Side-chain choices for an antibody against a Streptomyces lipocalin-like protein

A surface that mixes charged and nonpolar groups poses two problems at once: a binder must cover the nonpolar parts while compensating the charges for the water they lose. The site on this lipocalin-like domain-containing protein from Streptomyces was such a surface, with arginine, lysine and aspartate lying among methionines, leucines and a pair of glycines. Every structure and binding outcome described here was predicted by computation, and none was measured.

The target sequence was: MDDQTQYRLTLLSGGRMVMEGTWFDAAVADRKFRSWIGDYSGLKDTRIVLEEQAGPAGQWLVVKTWPQETGAQ

The starting antibody Fv was: VH: QVQLQQWGAGLLKPSETLSLTCAVYGGSISGYQWSWIRQPPGKGLEWIGEISHSGRTDYNPSLKSRVTMSVDTSKNQFSLKVSSVTAADTAVYFCARFTNKPPGEEVWGKGTTVTVSS VL: QSVLTQPPSASGTPGQRVSISCSGSSSNIGKVFVWWYQQLPGTAPKLLIFNNNQRPSGVPDRFSGSKSGTSASLAISGLRSEDEADYYCAAVDISSHQDVFGTGTKVTVL

The two are predicted to dock like this:
Amino acid sequence: MDDQTQYRLTLLSGGRMVMEGTWFDAAVADRKFRSWIGDYSGLKDTRIVLEEQAGPAGQWLVVKTWPQETGAQ
Amino acid sequence: QVQLQQWGAGLLKPSETLSLTCAVYGGSISGYQWSWIRQPPGKGLEWIGEISHSGRTDYNPSLKSRVTMSVDTSKNQFSLKVSSVTAADTAVYFCARFTNKPPGEEVWGKGTTVTVSS
Amino acid sequence: QSVLTQPPSASGTPGQRVSISCSGSSSNIGKVFVWWYQQLPGTAPKLLIFNNNQRPSGVPDRFSGSKSGTSASLAISGLRSEDEADYYCAAVDISSHQDVFGTGTKVTVL
């Protein structure tokens, strides 16, 4: 309970960060991830990245991306 | 450090096609998106569009019917064409790379002045 | 709504603070990060502020950005003669799916 996992969504368009949000609830973050796909996939070259951080000193680890990684990068 | 060098014909007659090229030095065109922006004399900046290294394009809706962009990865270059030009297309044209790796690092060409005679 | 509105001009004397407003809508500034550009005469725009209030390396801390609601602001404190330039805000417009720029503000140092 003392350390909360934090979740971060990042919206990129045209290779630039367009907006960012953070939450402490995994289900809320996942719902936001899905809603951002619906809301913003029409922007040029859209990427959405969901990350989690176990406690404030932890690394940010990618949970999932949209579109899914192709390995072309 | 990445630098952009741009060139193309600067004086056109109405109905001609504007053609500009931007070359990338000190880095690779692969893995990035590449943009064109223009600025009419005494006016503000207008985004024209962008192209990825794989050739995927996104254009300003007001220009989309006349704009074509292309990329040549073997030459490390990308290009802009604007068909059926009029005096309204007179502007300085810039190429640019925007990135969040790291955020805040942008590269711009020095600009090419294009004049369409009337 | 494809354009962000700025005052056409602003002025101050050396050492003063000048602020430039940028008015947008819920489809751009009200939703997304704001960028600011400085354009010296005859040159390409240079990024001055990104992500609302962050400075690229080499940009002095007398330049600052802020955002509230659908409006953004650039502040120049300790105004210097080399700050005489045109300034543009920029953002993504999520409804028209394009980058949009402000109308531009010419800053004059008296």

Numbering is sequential along each chain. Antibody residues are marked heavy or light, and all others belong to the target. In the starting model, the heavy chain lay against G14 and D45, the light chain covered the strand from M17 to E20, and both met R16 and K44. Each round mutated the parent, meaning the best design so far.

Round 1 combined F to Y at light position 33 with D to Y at light position 99, and predicted affinity was lower. In the parent, light F33 in CDR-L1 lay along M17 to E20, while light D99 in CDR-L3 formed salt bridges with R16 and K44. The variant could not be placed confidently, so the lost charge was only a possible cause.

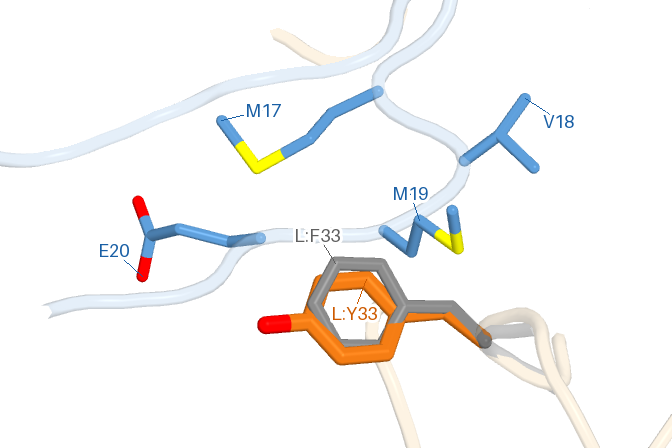
F (gray) to Y (orange) at light position 33, with the variant laid onto the parent's pose and target M17 to E20 in blue. Only one of the repeated predictions is pictured each time, with dashes for its possible hydrogen bonds; the text goes by what most predictions agree on, which may be fewer bonds.

Round 2 changed Q to F at heavy position 33 and D to Y at heavy position 58, and was predicted to improve binding greatly. In CDR-H1, the phenylalanine gave up a hydrogen bond to D45 but touched G15 as well as G14 and D45. In CDR-H2, the tyrosine kept the K44 contact, reached D45 and hydrogen-bonded to its backbone. Either ring may have helped by covering more surface. This variant became the parent.

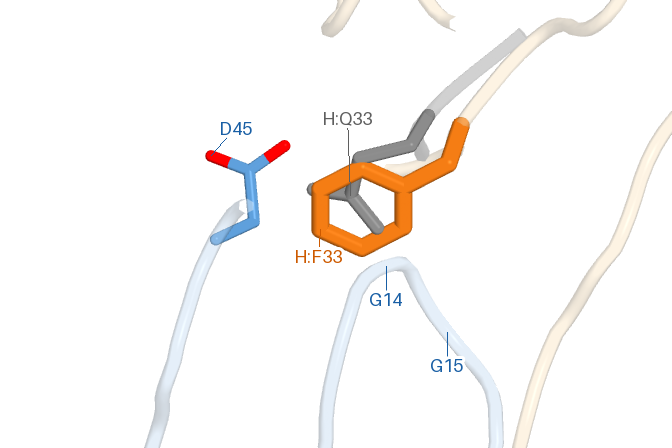
Q to F at heavy position 33, with target G14, G15 and D45.

In round 3, F to R at heavy position 33 and F to T at light position 33 gave a much lower predicted affinity. The arginine gained a salt bridge with D45 but left G15. The threonine hydrogen-bonded to the M17 backbone but lost packing against V18, M19 and E20. The polar contacts apparently could not replace the two rings.

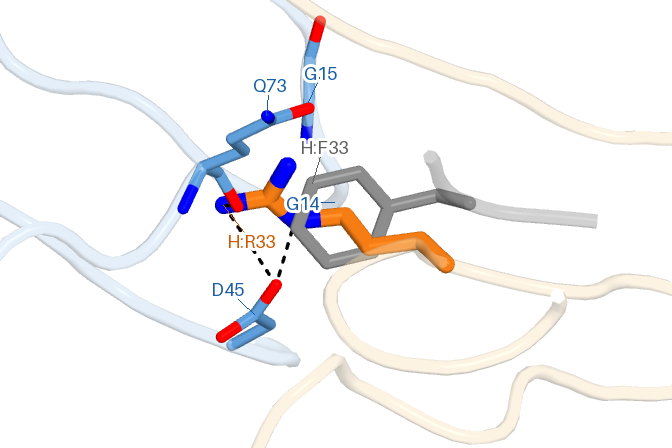
F to R at heavy position 33, with target G14, G15 and D45.

Round 4 paired Y to D at heavy position 58 with N to Q at light position 51, and was expected to reduce affinity. The aspartate kept K44 but lost D45, and the CDR-L2 glutamine only grazed M17, where asparagine had packed. Heavy E50 also lost its salt bridge with K44. Either mutation could have been responsible.

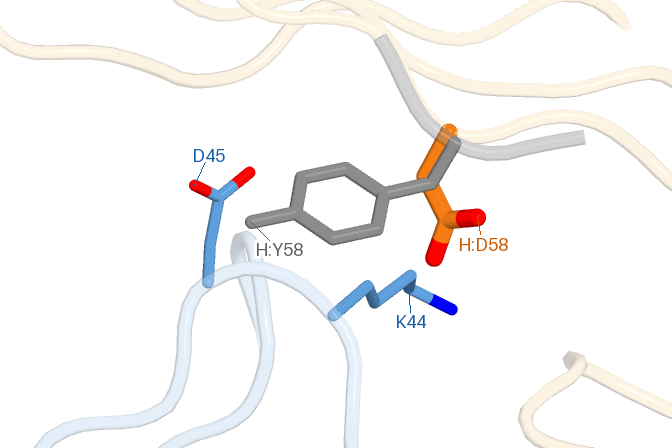
Y to D at heavy position 58, with target K44 and D45.

Round 5, T to H at heavy position 99, was computed to be favorable and was carried forward. Both versions of this CDR-H3 residue scarcely reached G15, so direct contact did not explain the gain. The histidine may have acted indirectly, since heavy E50 and heavy N100 gained hydrogen bonds to the backbones of G15 and G14, respectively.

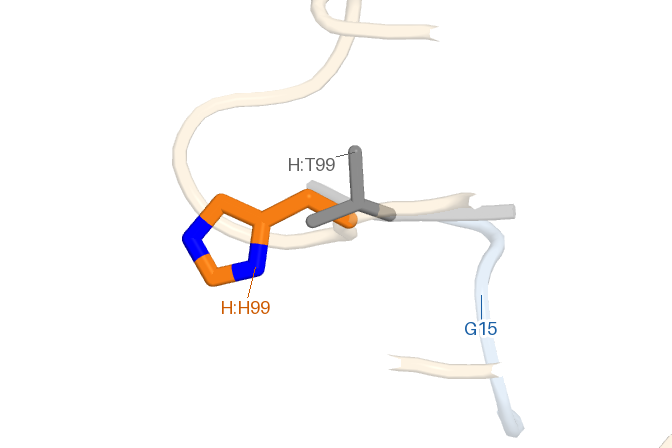
T to H at heavy position 99, with target G15.

With H to F at light position 97, the round 6 variant was expected to be a much weaker binder. Both CDR-L3 rings rested against G42 and L43, but only histidine hydrogen-bonded to the G42 backbone. Phenylalanine has no ring nitrogen and probably left that backbone without a polar partner.

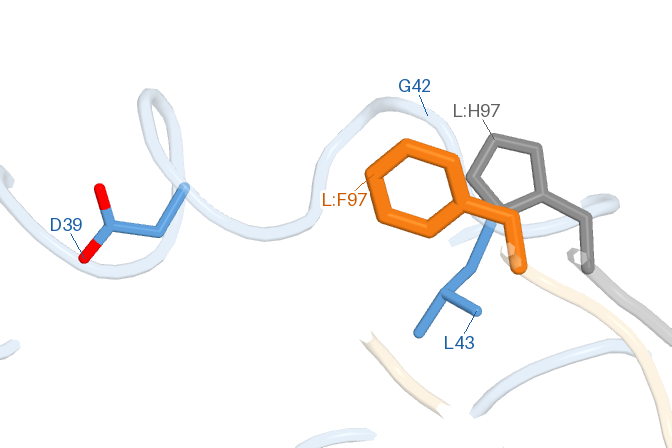
H to F at light position 97, with target G42 and L43.

Round 7 changed F to I at light position 33 and was predicted to impair binding severely. The backbone hydrogen bond with V18 survived, as did packing against M17 and V18, but the M19 and E20 contacts disappeared. Hydrophobicity alone seemed insufficient without the reach of a flat ring.

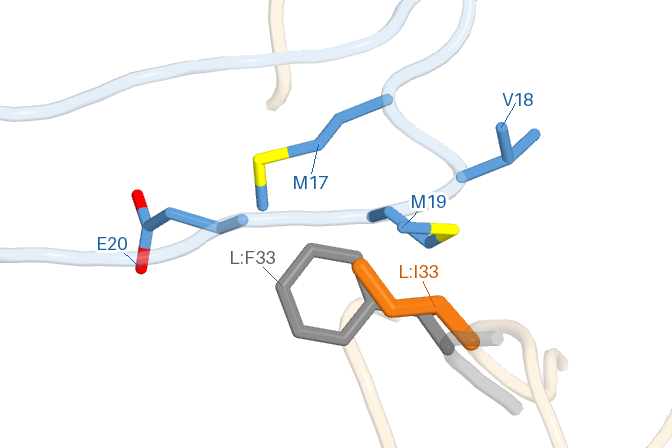
F to I at light position 33, with target M17 to E20.

In round 8, F to Y at heavy position 33 and I to L at light position 94 were together expected to enhance affinity. The tyrosine still covered G14 and G15 and added a hydrogen bond to D45. In CDR-L3, the leucine touched Y40 as well as L43, whereas the parent's isoleucine met only L43. Either gain may have mattered, and both mutations entered the parent.

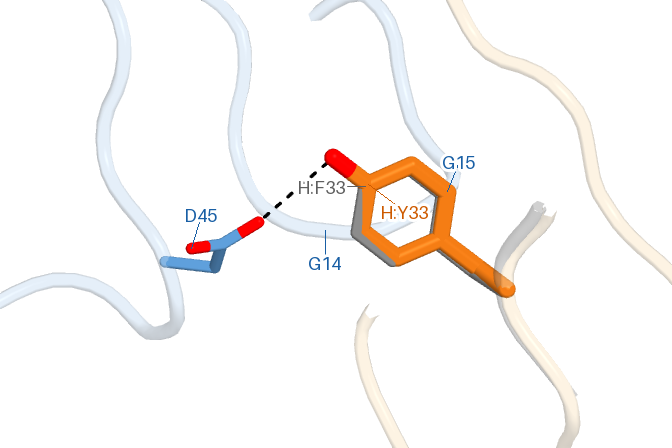
F to Y at heavy position 33, with target G14, G15 and D45.

Round 9, F to D at heavy position 98, was computed to be strongly unfavorable. This CDR-H3 residue traded packing against G15 for a salt bridge with R16. Because R16 already had acidic partners in heavy E106 and light D99, another carboxylate probably offered too little to repay the loss of the ring.

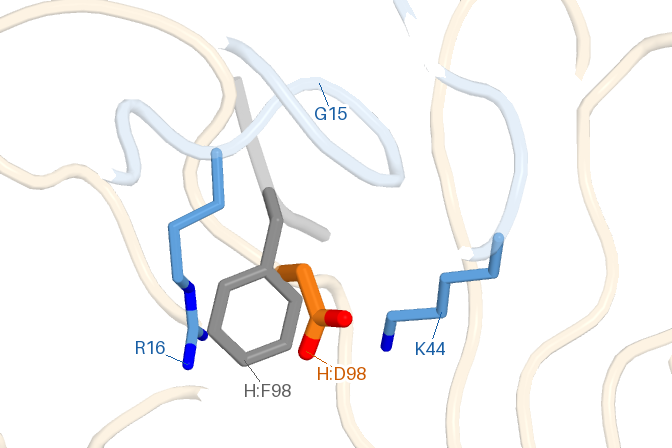
F to D at heavy position 98, with target G15, R16 and K44.

Round 10 introduced Y to N at heavy position 33 and F to N at light position 33, and predicted affinity was far lower. The heavy-chain asparagine retained a hydrogen bond to D45 but lost G15. The light-chain asparagine bonded to the strand's backbone but lost all the ring's packing. As in round 3, polar contacts seemed a poor substitute for aromatic surface.

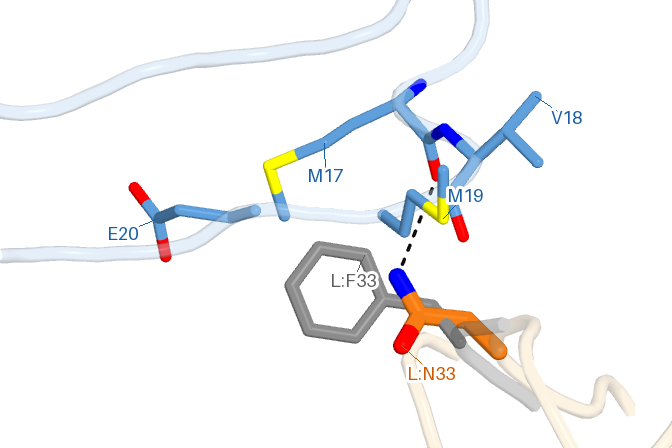
F to N at light position 33, with target M17 to E20.

In round 11, Y to F at heavy position 58 left predicted affinity about the same, and the parent was retained. The ring still lay against K44 and D45, without the hydrogen bond to the D45 backbone. The hydroxyl therefore appeared dispensable.

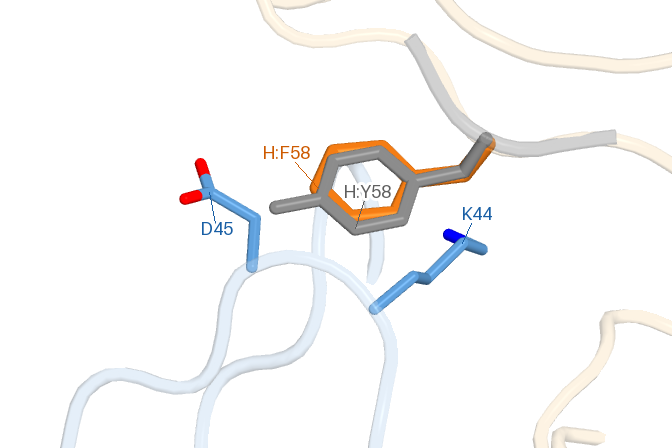
Y to F at heavy position 58, with target K44 and D45.

Round 12 changed F to I at heavy position 98 and was expected to reduce affinity sharply. Where phenylalanine had packed against G15, isoleucine only brushed G15 and R16, and heavy K101 lost contact with L12 and M17. Together with round 9, this suggested a need for the ring's size and shape.

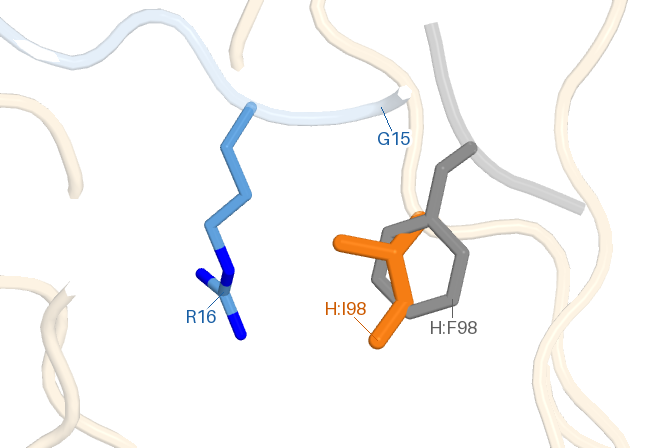
F to I at heavy position 98, with target G15 and R16.

Round 13 combined Y to Q at heavy position 33 with L to M at light position 94, giving what was expected to be a far weaker binder. Methionine kept leucine's contacts with Y40 and L43. Glutamine hydrogen-bonded to D45 and the G15 backbone, but neither it nor heavy F98 packed against G15. Loss of the ring was the likelier cause, although it was not tested alone.

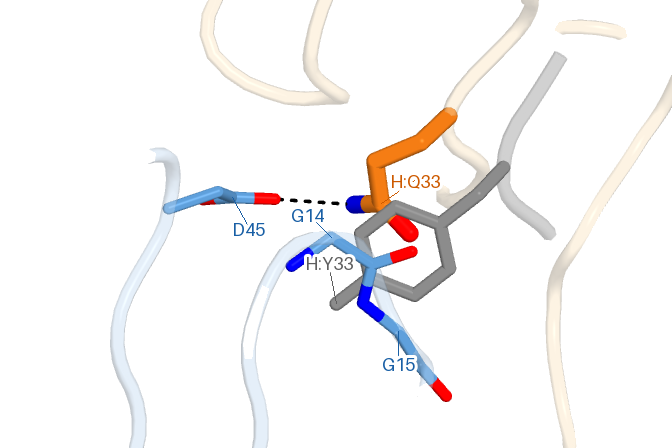
Y to Q at heavy position 33, with target G14, G15 and D45.

In round 14, N to I at heavy position 100 was predicted to impair binding. This CDR-H3 position still touched L12, G15 and R16, but its hydrogen bond to the G14 backbone vanished, as did that from heavy E50 to G15. The glycine loop seemed to need polar partners as well as cover.

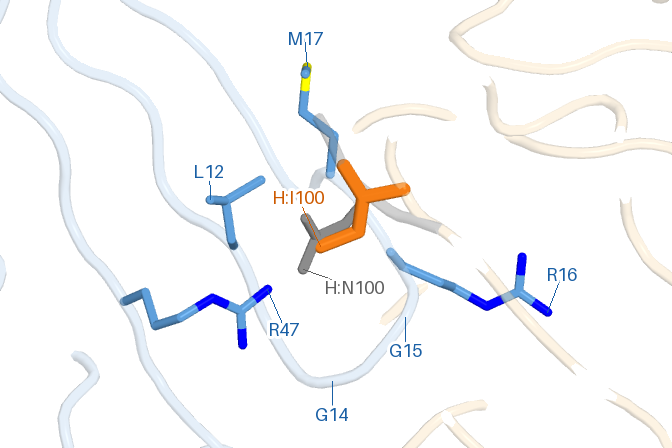
N to I at heavy position 100, with target L12, G14, G15 and R16.

Round 15, V to I at light position 92 with D to Q at light position 99, was computed to be highly unfavorable. In CDR-L3, isoleucine made only marginal contact with R16 and V18, where valine had packed. Glutamine replaced the salt bridges to R16 and K44 with a hydrogen bond to R16, plausibly leaving those charges less well compensated.

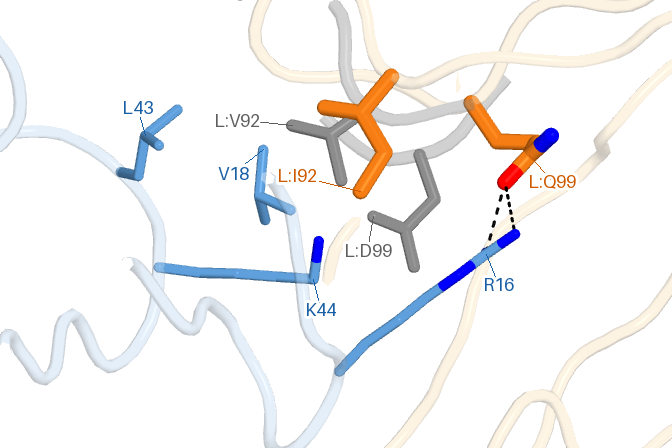
V to I at light position 92 and D to Q at light position 99, with target R16, V18 and K44.

Round 16 paired A to Y at light position 90 with V to I at light position 92, and predicted affinity was essentially unchanged, so the parent stayed. Alanine had hardly reached R16, whereas the CDR-L3 tyrosine packed against it and hydrogen-bonded to it. Light I92 touched R16 but not V18, and light D99 lost its R16 salt bridge, so gains and losses may have cancelled. Tolerance of isoleucine here pointed toward light position 99 as the main cost in round 15, without proving it.

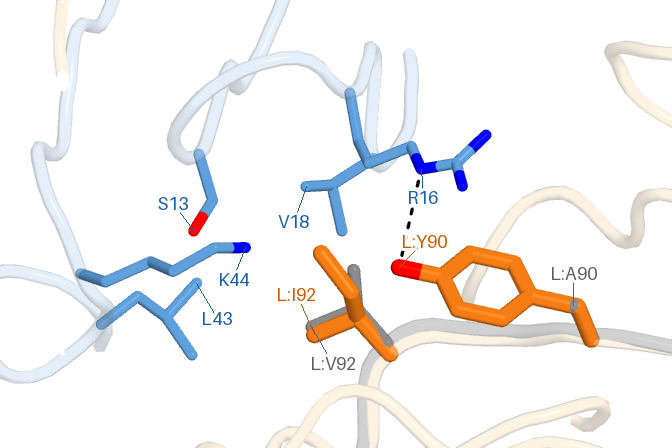
A to Y at light position 90 and V to I at light position 92, with target R16, V18 and K44.

The best design overall came from round 8: VH: QVQLQQWGAGLLKPSETLSLTCAVYGGSISGYYWSWIRQPPGKGLEWIGEISHSGRTYYNPSLKSRVTMSVDTSKNQFSLKVSSVTAADTAVYFCARFHNKPPGEEVWGKGTTVTVSS VL: QSVLTQPPSASGTPGQRVSISCSGSSSNIGKVFVWWYQQLPGTAPKLLIFNNNQRPSGVPDRFSGSKSGTSASLAISGLRSEDEADYYCAAVDLSSHQDVFGTGTKVTVL

It carried Q to Y at heavy position 33, D to Y at heavy position 58, T to H at heavy position 99 and I to L at light position 94. Its interface was modelled confidently, and its predicted affinity was much higher than that of the start.

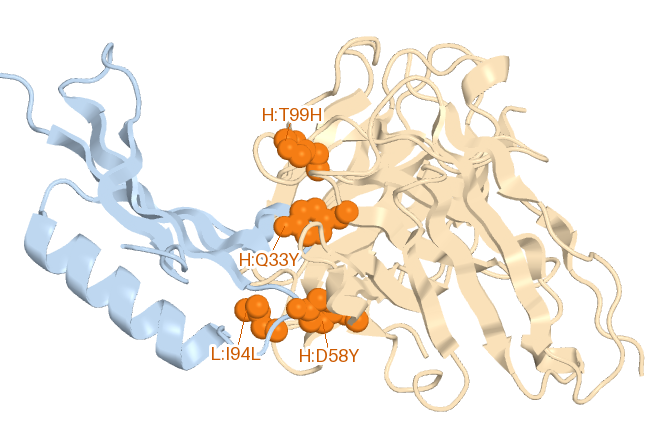
The final complex, with the target pale blue, the antibody pale orange and side chains that differ from the start as orange spheres.

The predictions favored aromatic cover at several places: tyrosine at heavy 33 and phenylalanine at heavy 98 over the glycine loop, tyrosine or phenylalanine at heavy 58 against K44 and D45, and phenylalanine at light 33 along M17 to E20. They also favored side chains able to hydrogen-bond to loop backbone, namely heavy N100 and light H97. Histidine was preferred at heavy 99, perhaps indirectly, while leucine at light 94, against Y40 and L43, was supported only as part of a pair. In the best model, acidic residues at heavy 50, heavy 106 and light 99 balanced R16 and K44. By these predictions, the changes to avoid were replacing the contact rings with branched or nonaromatic polar side chains, even for a new salt bridge, making heavy 100 or light 97 nonpolar, and probably removing the charge at light 99.